Side-chain substitutions in a nanobody directed at a YcgL domain protein

The target is the YcgL domain-containing protein KDI52_06565 from a Xanthomonadales bacterium: MICQVYRSDTKEGLYLYLSDNEQIEDLQPELLKLIGKYTHVMELDLNSRSQLAQADIEKVKQSLSENGYYLQFPPDPVKNVLKYT

The starting binder is a nanobody of 125 residues: DVQLVESGGGLVNPGGSLRLSCAASGRTVSDYSMGWFRQAPGKEREFVVAINSLGYTIDAVSLEGRFTISRDNAKNTVYLQINSLRPEDTAVYYCASPDEKGSLLGVLPRQYAYWGQGTLVTVSS

The predicted pose of the binder on its target:
Amino acid sequence: MICQVYRSDTKEGLYLYLSDNEQIEDLQPELLKLIGKYTHVMELDLNSRSQLAQADIEKVKQSLSENGYYLQFPPDPVKNVLKYT
Amino acid sequence: DVQLVESGGGLVNPGGSLRLSCAASGRTVSDYSMGWFRQAPGKEREFVVAINSLGYTIDAVSLEGRFTISRDNAKNTVYLQINSLRPEDTAVYYCASPDEKGSLLGVLPRQYAYWGQGTLVTVSS
């Protein structure tokens, strides 16, 4: 299963995994607004021995099959905010 | 046995505000994503706003930021704040939750498994 990985340039730590048969321009407007500006990071084969430090590969595969995308959030948005304290 | 019960609907004047409530039982709302949808007569169910277990929110672009979701974990309740009400906001409003715990921010009804019976909001002309 091949997916395309995008990073949000506006929301630190937010990544989009997109099914290879989907186009990012065709995402629902609400998802595009959430992501904001984005940069393509890599193509990823979820069936290969890739290491995903922040994501459960099985959850990603299921979401790509069911929804065409998977959103990876930072582990704890409160901890990200506390960097300013 | 998961149950979601919406309340707070009614008749309001244009430009007014209204807060809807969604009381949950059979699950802890802070562990799940929660969403608000609406359905006007003769139209398909439309996404309004959602919050995930991590507190991230997403809202419908067409609604111009007039709708805000929040949650009160002590009351196991989710709220929808509706501001600057317009006649086109007249609809039945539904609270919904996915089957699985987690951080899903779904904008499509098929991503949600449990639904309340809805509460009617009528905006007078």

The site includes the target's helical stretch from P29 to L34, with Q28 just before it, helical N67, strand residues Y69 and L71, and a loop beginning at F73. The binder meets it with CDR2, CDR3 and the framework residues F47 and V61. Numbering runs sequentially along each chain, without an antibody scheme.

All structures here are predicted, and every outcome is computed from them rather than measured. Each variant is built from the best design so far, the incumbent, and compared with it. Substitutions are always in the binder.

The first variant is I58V, in CDR2, where the isoleucine rests against target E30, L31 and L34. Predicted binding after I58V is about unchanged, so the incumbent stays. Valine keeps only the contact with L34, which suggests that the reach of the extra carbon is dispensable.

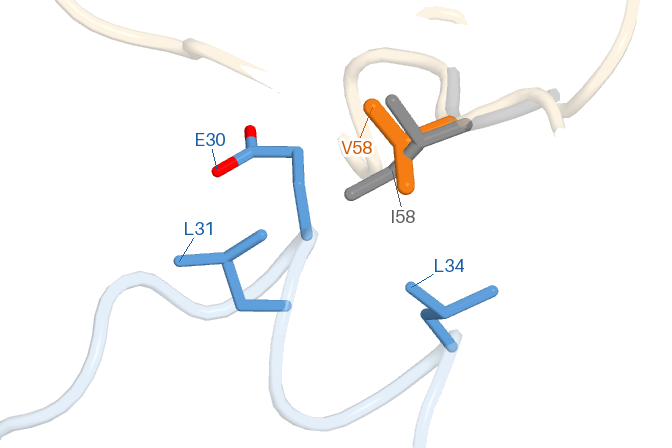
I58V beside target E30, L31 and L34, with the old side chain gray, the new one orange and target residues blue. Throughout, dashed lines are the polar contacts of just the one model drawn; the description keeps to bonds found in a majority of the models.

V107Y/R110L alters CDR3, where V107 lies against target Q28, E30 and L31 and R110 has no persistent partner. The pair is a large predicted loss for binding. The variant cannot be placed reliably on the target. Tyrosine may be too bulky for the valine's place, but the loss of the arginine could also contribute.

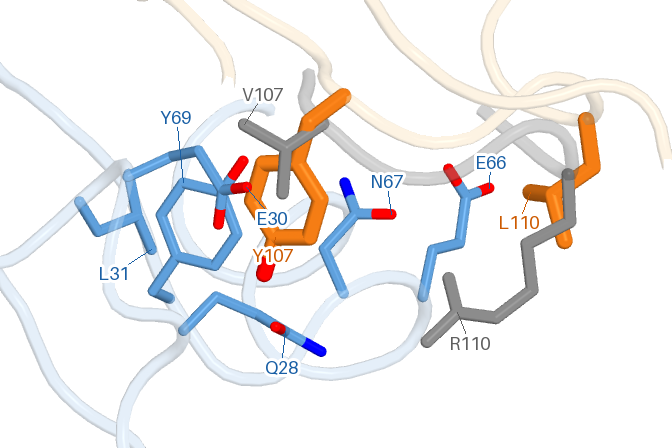
V107Y/R110L with target Q28, E30, L31, E66, N67 and Y69.

L54A/D59Y/R110H shortens a CDR2 leucine that touches target F73 and P77, removes the salt bridge from D59 to target K33, and replaces the unpaired R110. Once these are in the sequence, affinity is expected to be lower. No dependable binding arrangement emerges. Reduced nonpolar cover for F73 is one possible cause among the three changes.

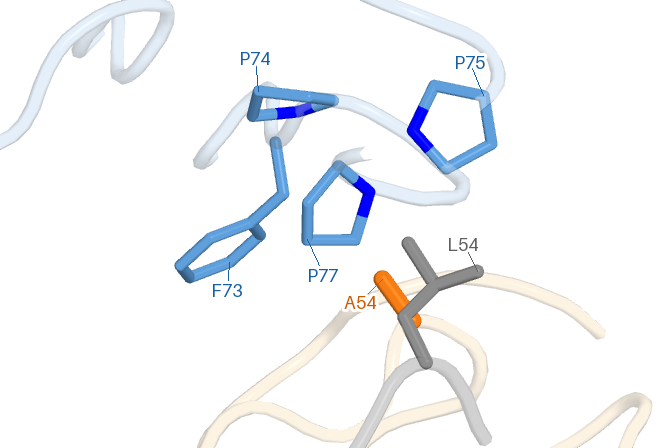
L54A with target F73, P74, P75 and P77.

D59K reverses the charge of the CDR2 aspartate paired with target K33. The binder carrying it roughly matches the incumbent in modelled binding and is not retained. K59 only grazes target E30, while binder R110 gains a hydrogen bond to the backbone of target E66. Either the salt bridge contributes little or the new bond offsets its loss.

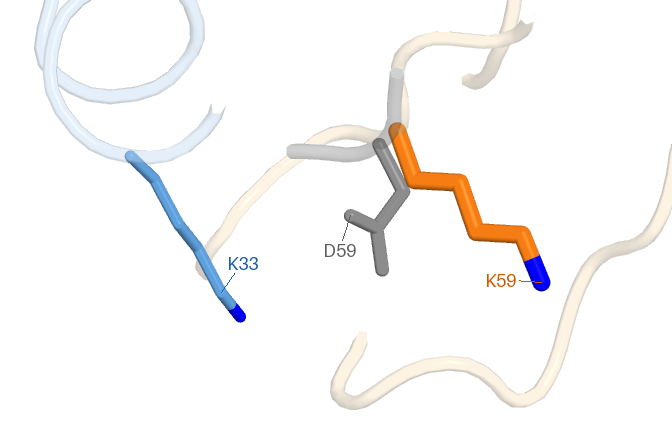
D59K with target K33.

I58P/S103M/R110T replaces I58 on the target helix, CDR3 residue S103 against target F73, and the unpaired R110. Predicted binding after these substitutions is greatly reduced, and the binder's position becomes uncertain. Proline could distort the strand it joins and methionine could crowd F73, but their effects cannot be separated.

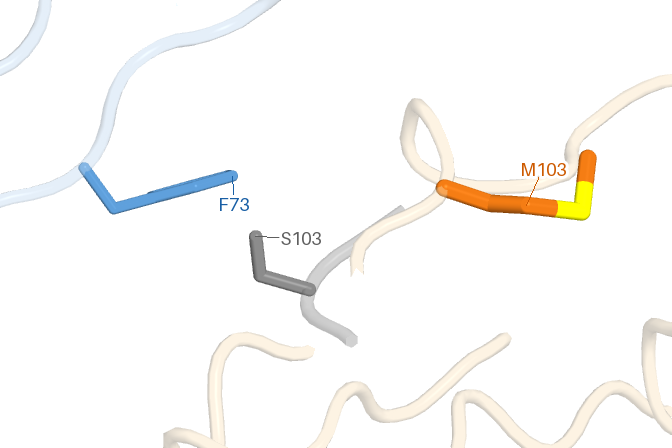
S103M with target F73, the variant superposed on the earlier design's pose.

S103T/L108V changes two CDR3 residues, the serine against target F73 and a leucine that brushes target Q28. The pair is a predicted gain for binding and becomes the incumbent. Both residues keep the same partners. Threonine adds a methyl group that may fit well against the aromatic ring, although the contacts do not show which substitution helps.

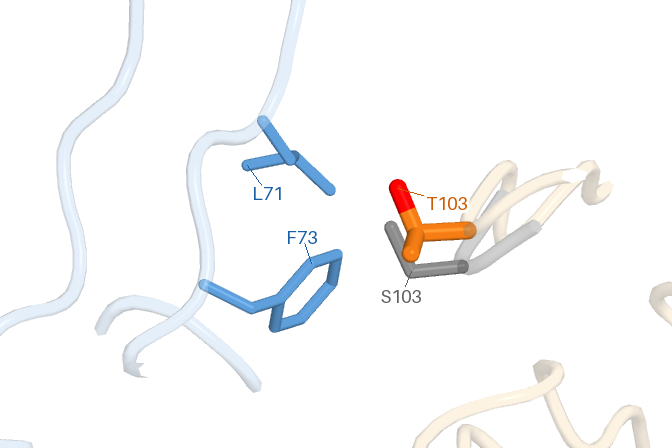
S103T with target L71 and F73.

Y56I replaces the CDR2 tyrosine lying on target F73 and P74. Once it is in the sequence, affinity is expected to be much lower. The model no longer settles on a bound arrangement. Because this substitution stands alone, it points to Y56 as an anchor, probably because a flat ring covers phenylalanine and proline in a way that a branched aliphatic group cannot.

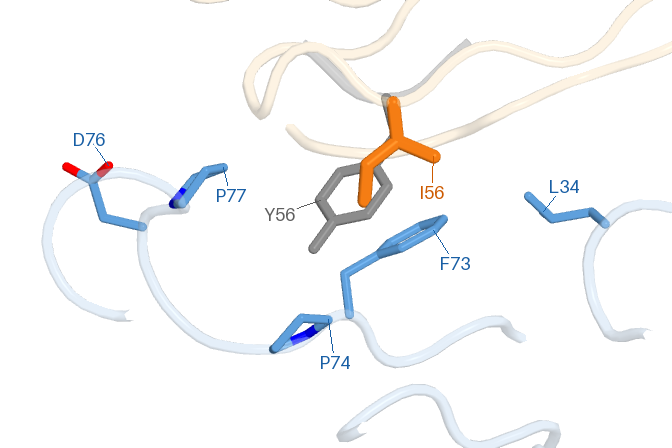
Y56I with target L34, F73, P74, D76 and P77.

N52L/L54Y/Y56F changes the CDR2 cluster around target F73, which N52 grazes and L54 and Y56 press against, Y56 also reaching target P74. This binder falls far below the incumbent in modelled binding, with no trustworthy placement. Keeping a ring at 56 is evidently not enough in this combination. The missing hydroxyl, added bulk at 54 or lost amide at 52 could each be responsible.

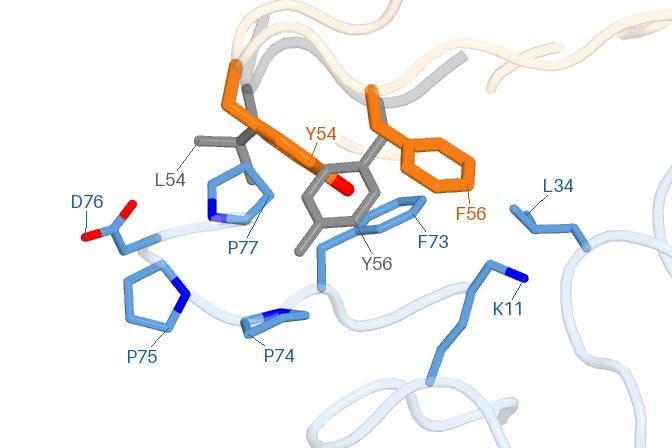
L54Y/Y56F with target F73 to P77, K11 and L34, the variant superposed on the earlier design's pose.

V107K puts a long, charged side chain in place of the CDR3 valine, which in this incumbent rests on target Q28. Predicted binding after V107K is sharply reduced. No reliable complex forms in the model, even though target E30 offers an opposite charge nearby. Together with the earlier tyrosine variant, this suggests that the position needs a compact, nonpolar residue.

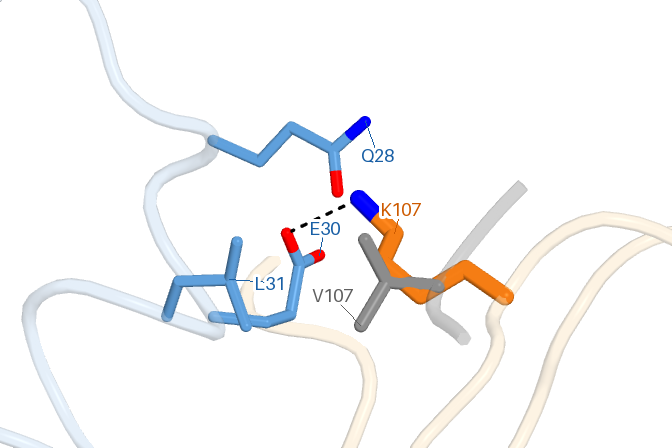
V107K with target Q28, E30 and L31.

Y56L/D59N/V107D replaces the ring on target F73 and P74, the charge paired with target K33, and the valine on target Q28. The combination is a large predicted loss for binding, and the docking is left unresolved. It alters two positions already found sensitive, and D107 might be repelled by target E30, but no single cause is isolated.

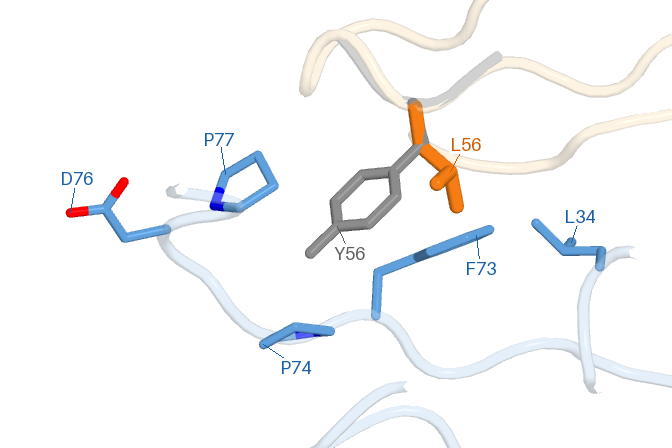
Y56L with target L34, F73, P74, D76 and P77, the variant superposed on the earlier design's pose.

V107P substitutes proline for the valine against target Q28. Once it is in the sequence, affinity is expected to be higher, and this variant becomes the incumbent. P107 contacts target Q28, E30 and L31, while binder V61 loses its backbone hydrogen bond to E30. Proline is compact and nonpolar like valine, and it may also steady CDR3 against the start of the helix.

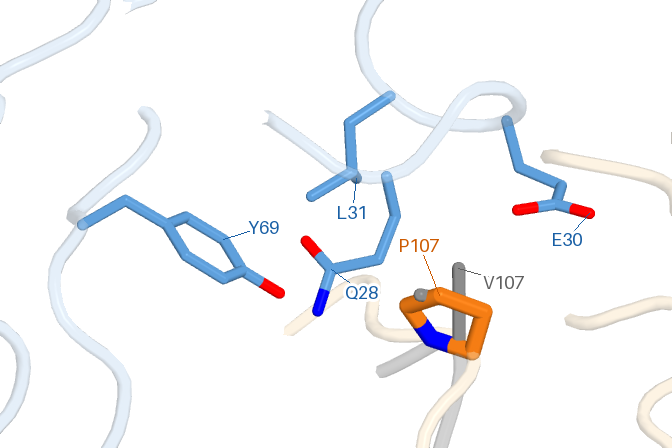
V107P with target Q28, E30, L31 and Y69.

L104F/P107V/V108L enlarges a CDR3 leucine that skims target N67 and Y69. It also restores the starting residues in place of P107, on target Q28, E30 and L31, and V108, which brushes Q28. This binder outperforms the incumbent in modelled binding and succeeds it. V107 contacts Q28 and E30, and binder V61 regains its hydrogen bond to E30. F104 and L108 touch the target only lightly, so the contacts explain little of the gain. The phenylalanine may help shape the loop, but it is not tested alone.

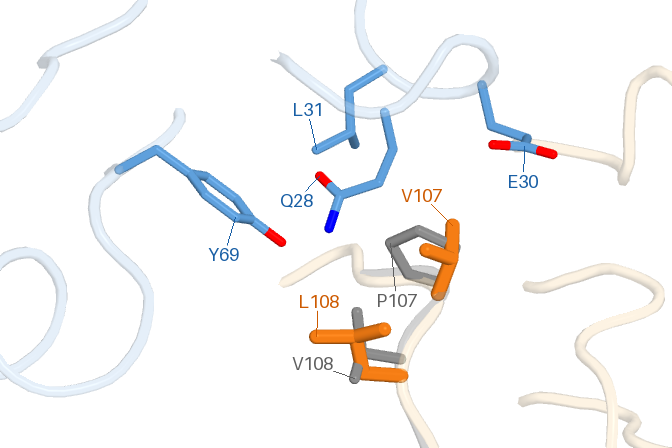
P107V/V108L with target Q28, E30, L31 and Y69.

F104V/L108S/R110N shrinks three CDR3 residues: F104 at the edge of target N67 and Y69, L108 near target Q28, and R110, which has no lasting partner. Predicted binding after these substitutions is greatly reduced. None of the new residues holds a contact with the target. So little direct contact is lost that the old side chains may matter mainly by supporting the loop.

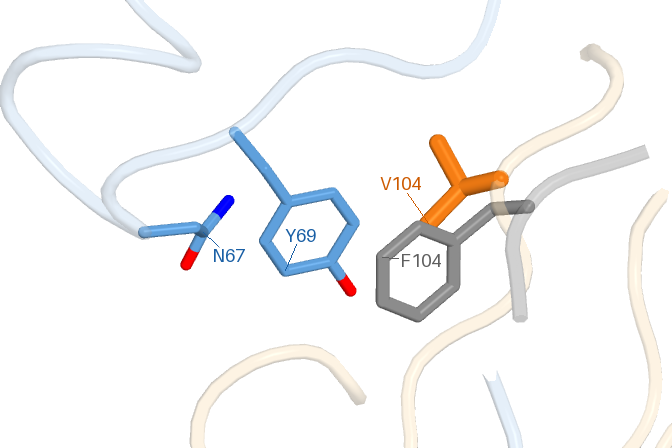
F104V with target N67 and Y69.

L54V/T57M/L108Y changes L54, now against target F73 and P75, along with CDR2 residue T57 and CDR3 residue L108, which graze target L34 and Q28 respectively. The set is a large predicted loss for binding. V54 keeps F73 but loses P75, and M57 remains marginal. Y108 packs against Q28 and hydrogen-bonds to it, and binder Y56 reaches target K11. Added contacts thus need not mean a better fit, and the shorter reach at 54 is only one possible cause.

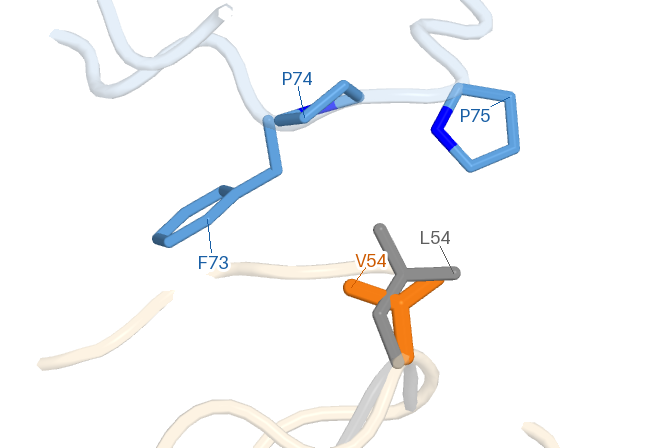
L54V with target F73, P74 and P75.

Q111Y replaces the CDR3 glutamine that lies against target N67 and hydrogen-bonds to it. Once it is in the sequence, affinity is expected to be much lower. Y111 still touches N67 but makes no hydrogen bond, while binder F104 settles more closely on target N67 and Y69. The likely lesson is that N67 prefers a well-placed polar partner, for which extra packing does not compensate.

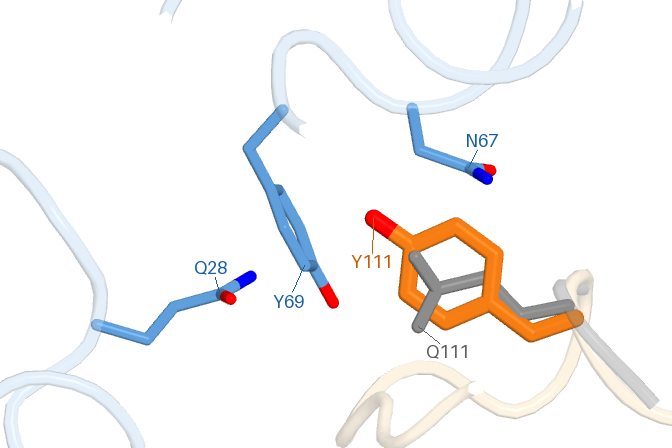
Q111Y with target Q28, N67 and Y69.

N52I/F104Y changes two lightly engaged residues, N52 beside target F73 and F104 beside target N67 and Y69. This binder trails the incumbent by a wide margin in modelled binding. I52 packs against F73 and Y104 hydrogen-bonds to N67, but binder L54 loses F73 and binder V107 loses target E30. The new interactions appear to displace established ones, though either substitution could be the cause.

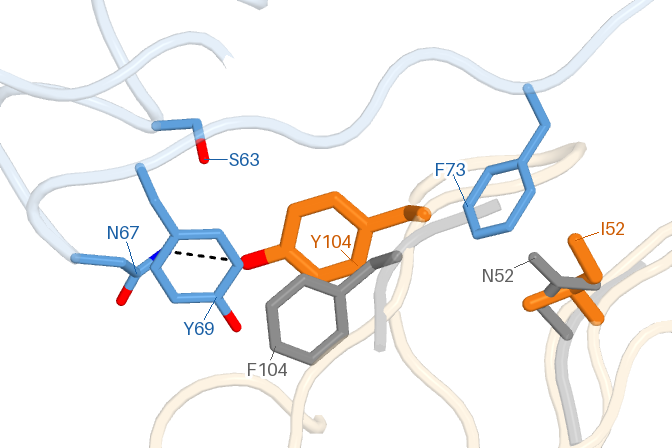
N52I/F104Y with target S63, N67, Y69 and F73.

N52D converts the CDR2 amide at the edge of target F73 into a carboxylate of nearly the same shape. Predicted binding after N52D is sharply reduced, and the complex cannot be modelled with assurance. A charge may be poorly tolerated beside the ring. Alternatively, the amide may help organize CDR2, which would also fit the leucine and isoleucine variants.

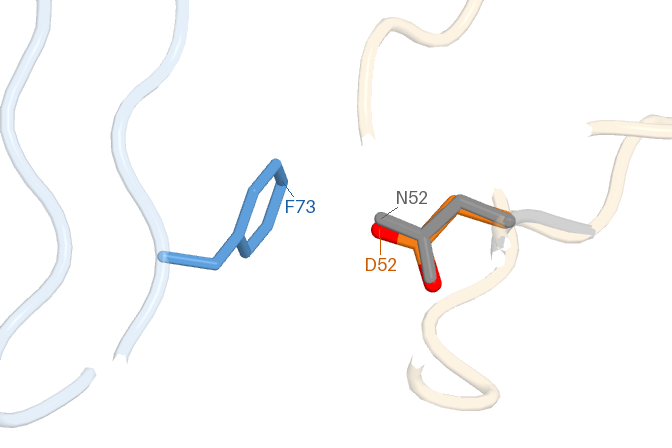
N52D with target F73, the variant superposed on the earlier design's pose.

N52T/Y56Q/T103S alters three neighbors of target F73: N52 grazes it, Y56 lies on it, and T103 touches it while hydrogen-bonding to target D76. The combination is a large predicted loss for binding, and no credible placement remains. The result agrees with the sensitivity of positions 52 and 56 but says little about 103 alone.

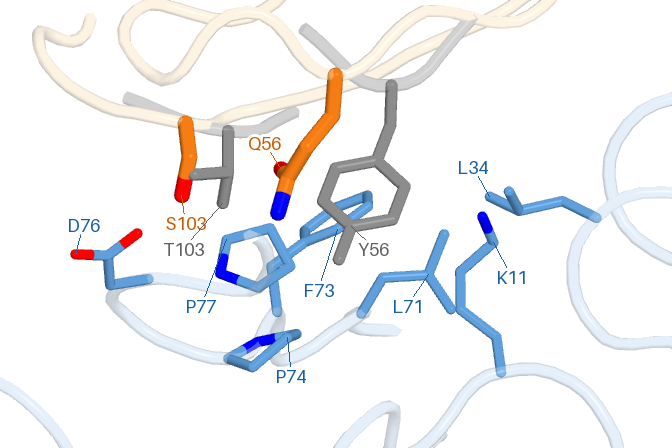
N52T/Y56Q/T103S with target F73, P74, D76 and their neighbors.

The best design overall is the incumbent established by L104F/P107V/V108L: DVQLVESGGGLVNPGGSLRLSCAASGRTVSDYSMGWFRQAPGKEREFVVAINSLGYTIDAVSLEGRFTISRDNAKNTVYLQINSLRPEDTAVYYCASPDEKGTFLGVLPRQYAYWGQGTLVTVSS

Since positions 107 and 108 have reverted, it differs from the start only by S103T/L104F. Its predicted binding is far better than that of the starting binder, and its interface is modelled with confidence.

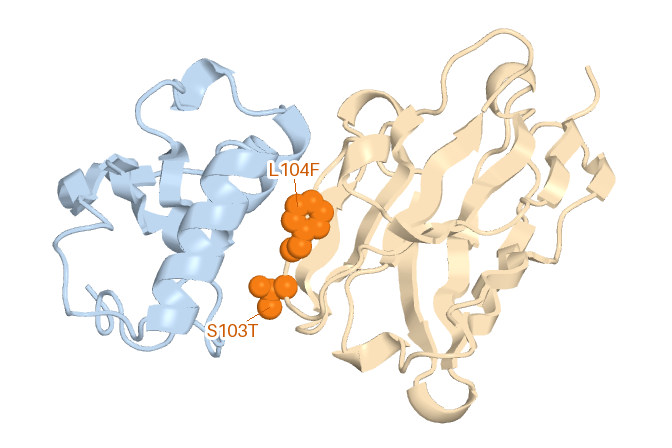
The final complex, with the target pale blue, the binder pale orange and the side chains that differ from the start as orange spheres.

The predictions favor a binder that surrounds target F73 with L54, Y56, T103 and L105. Position 56 does best with tyrosine, and position 52 with its neutral amide. T103 also hydrogen-bonds to target D76, and the backbone of L105 to target Y69. Target N67 favors the hydrogen-bonding Q111, with F104 nearby in the best design.

On the target helix, the predictions favor a compact nonpolar residue at binder position 107, valine or proline, and accept isoleucine or valine at 58. Binder F47 and V61 flank target E30, whereas the salt bridge from binder D59 to target K33 appears replaceable. The changes to avoid are charge or bulk at 107, charge at 52, loss of the ring at 56 and loss of the hydrogen bond at 111. Shrinking the lightly engaged CDR3 residues together is also disfavored, and R110 is best retained, although its replacement is never tested alone.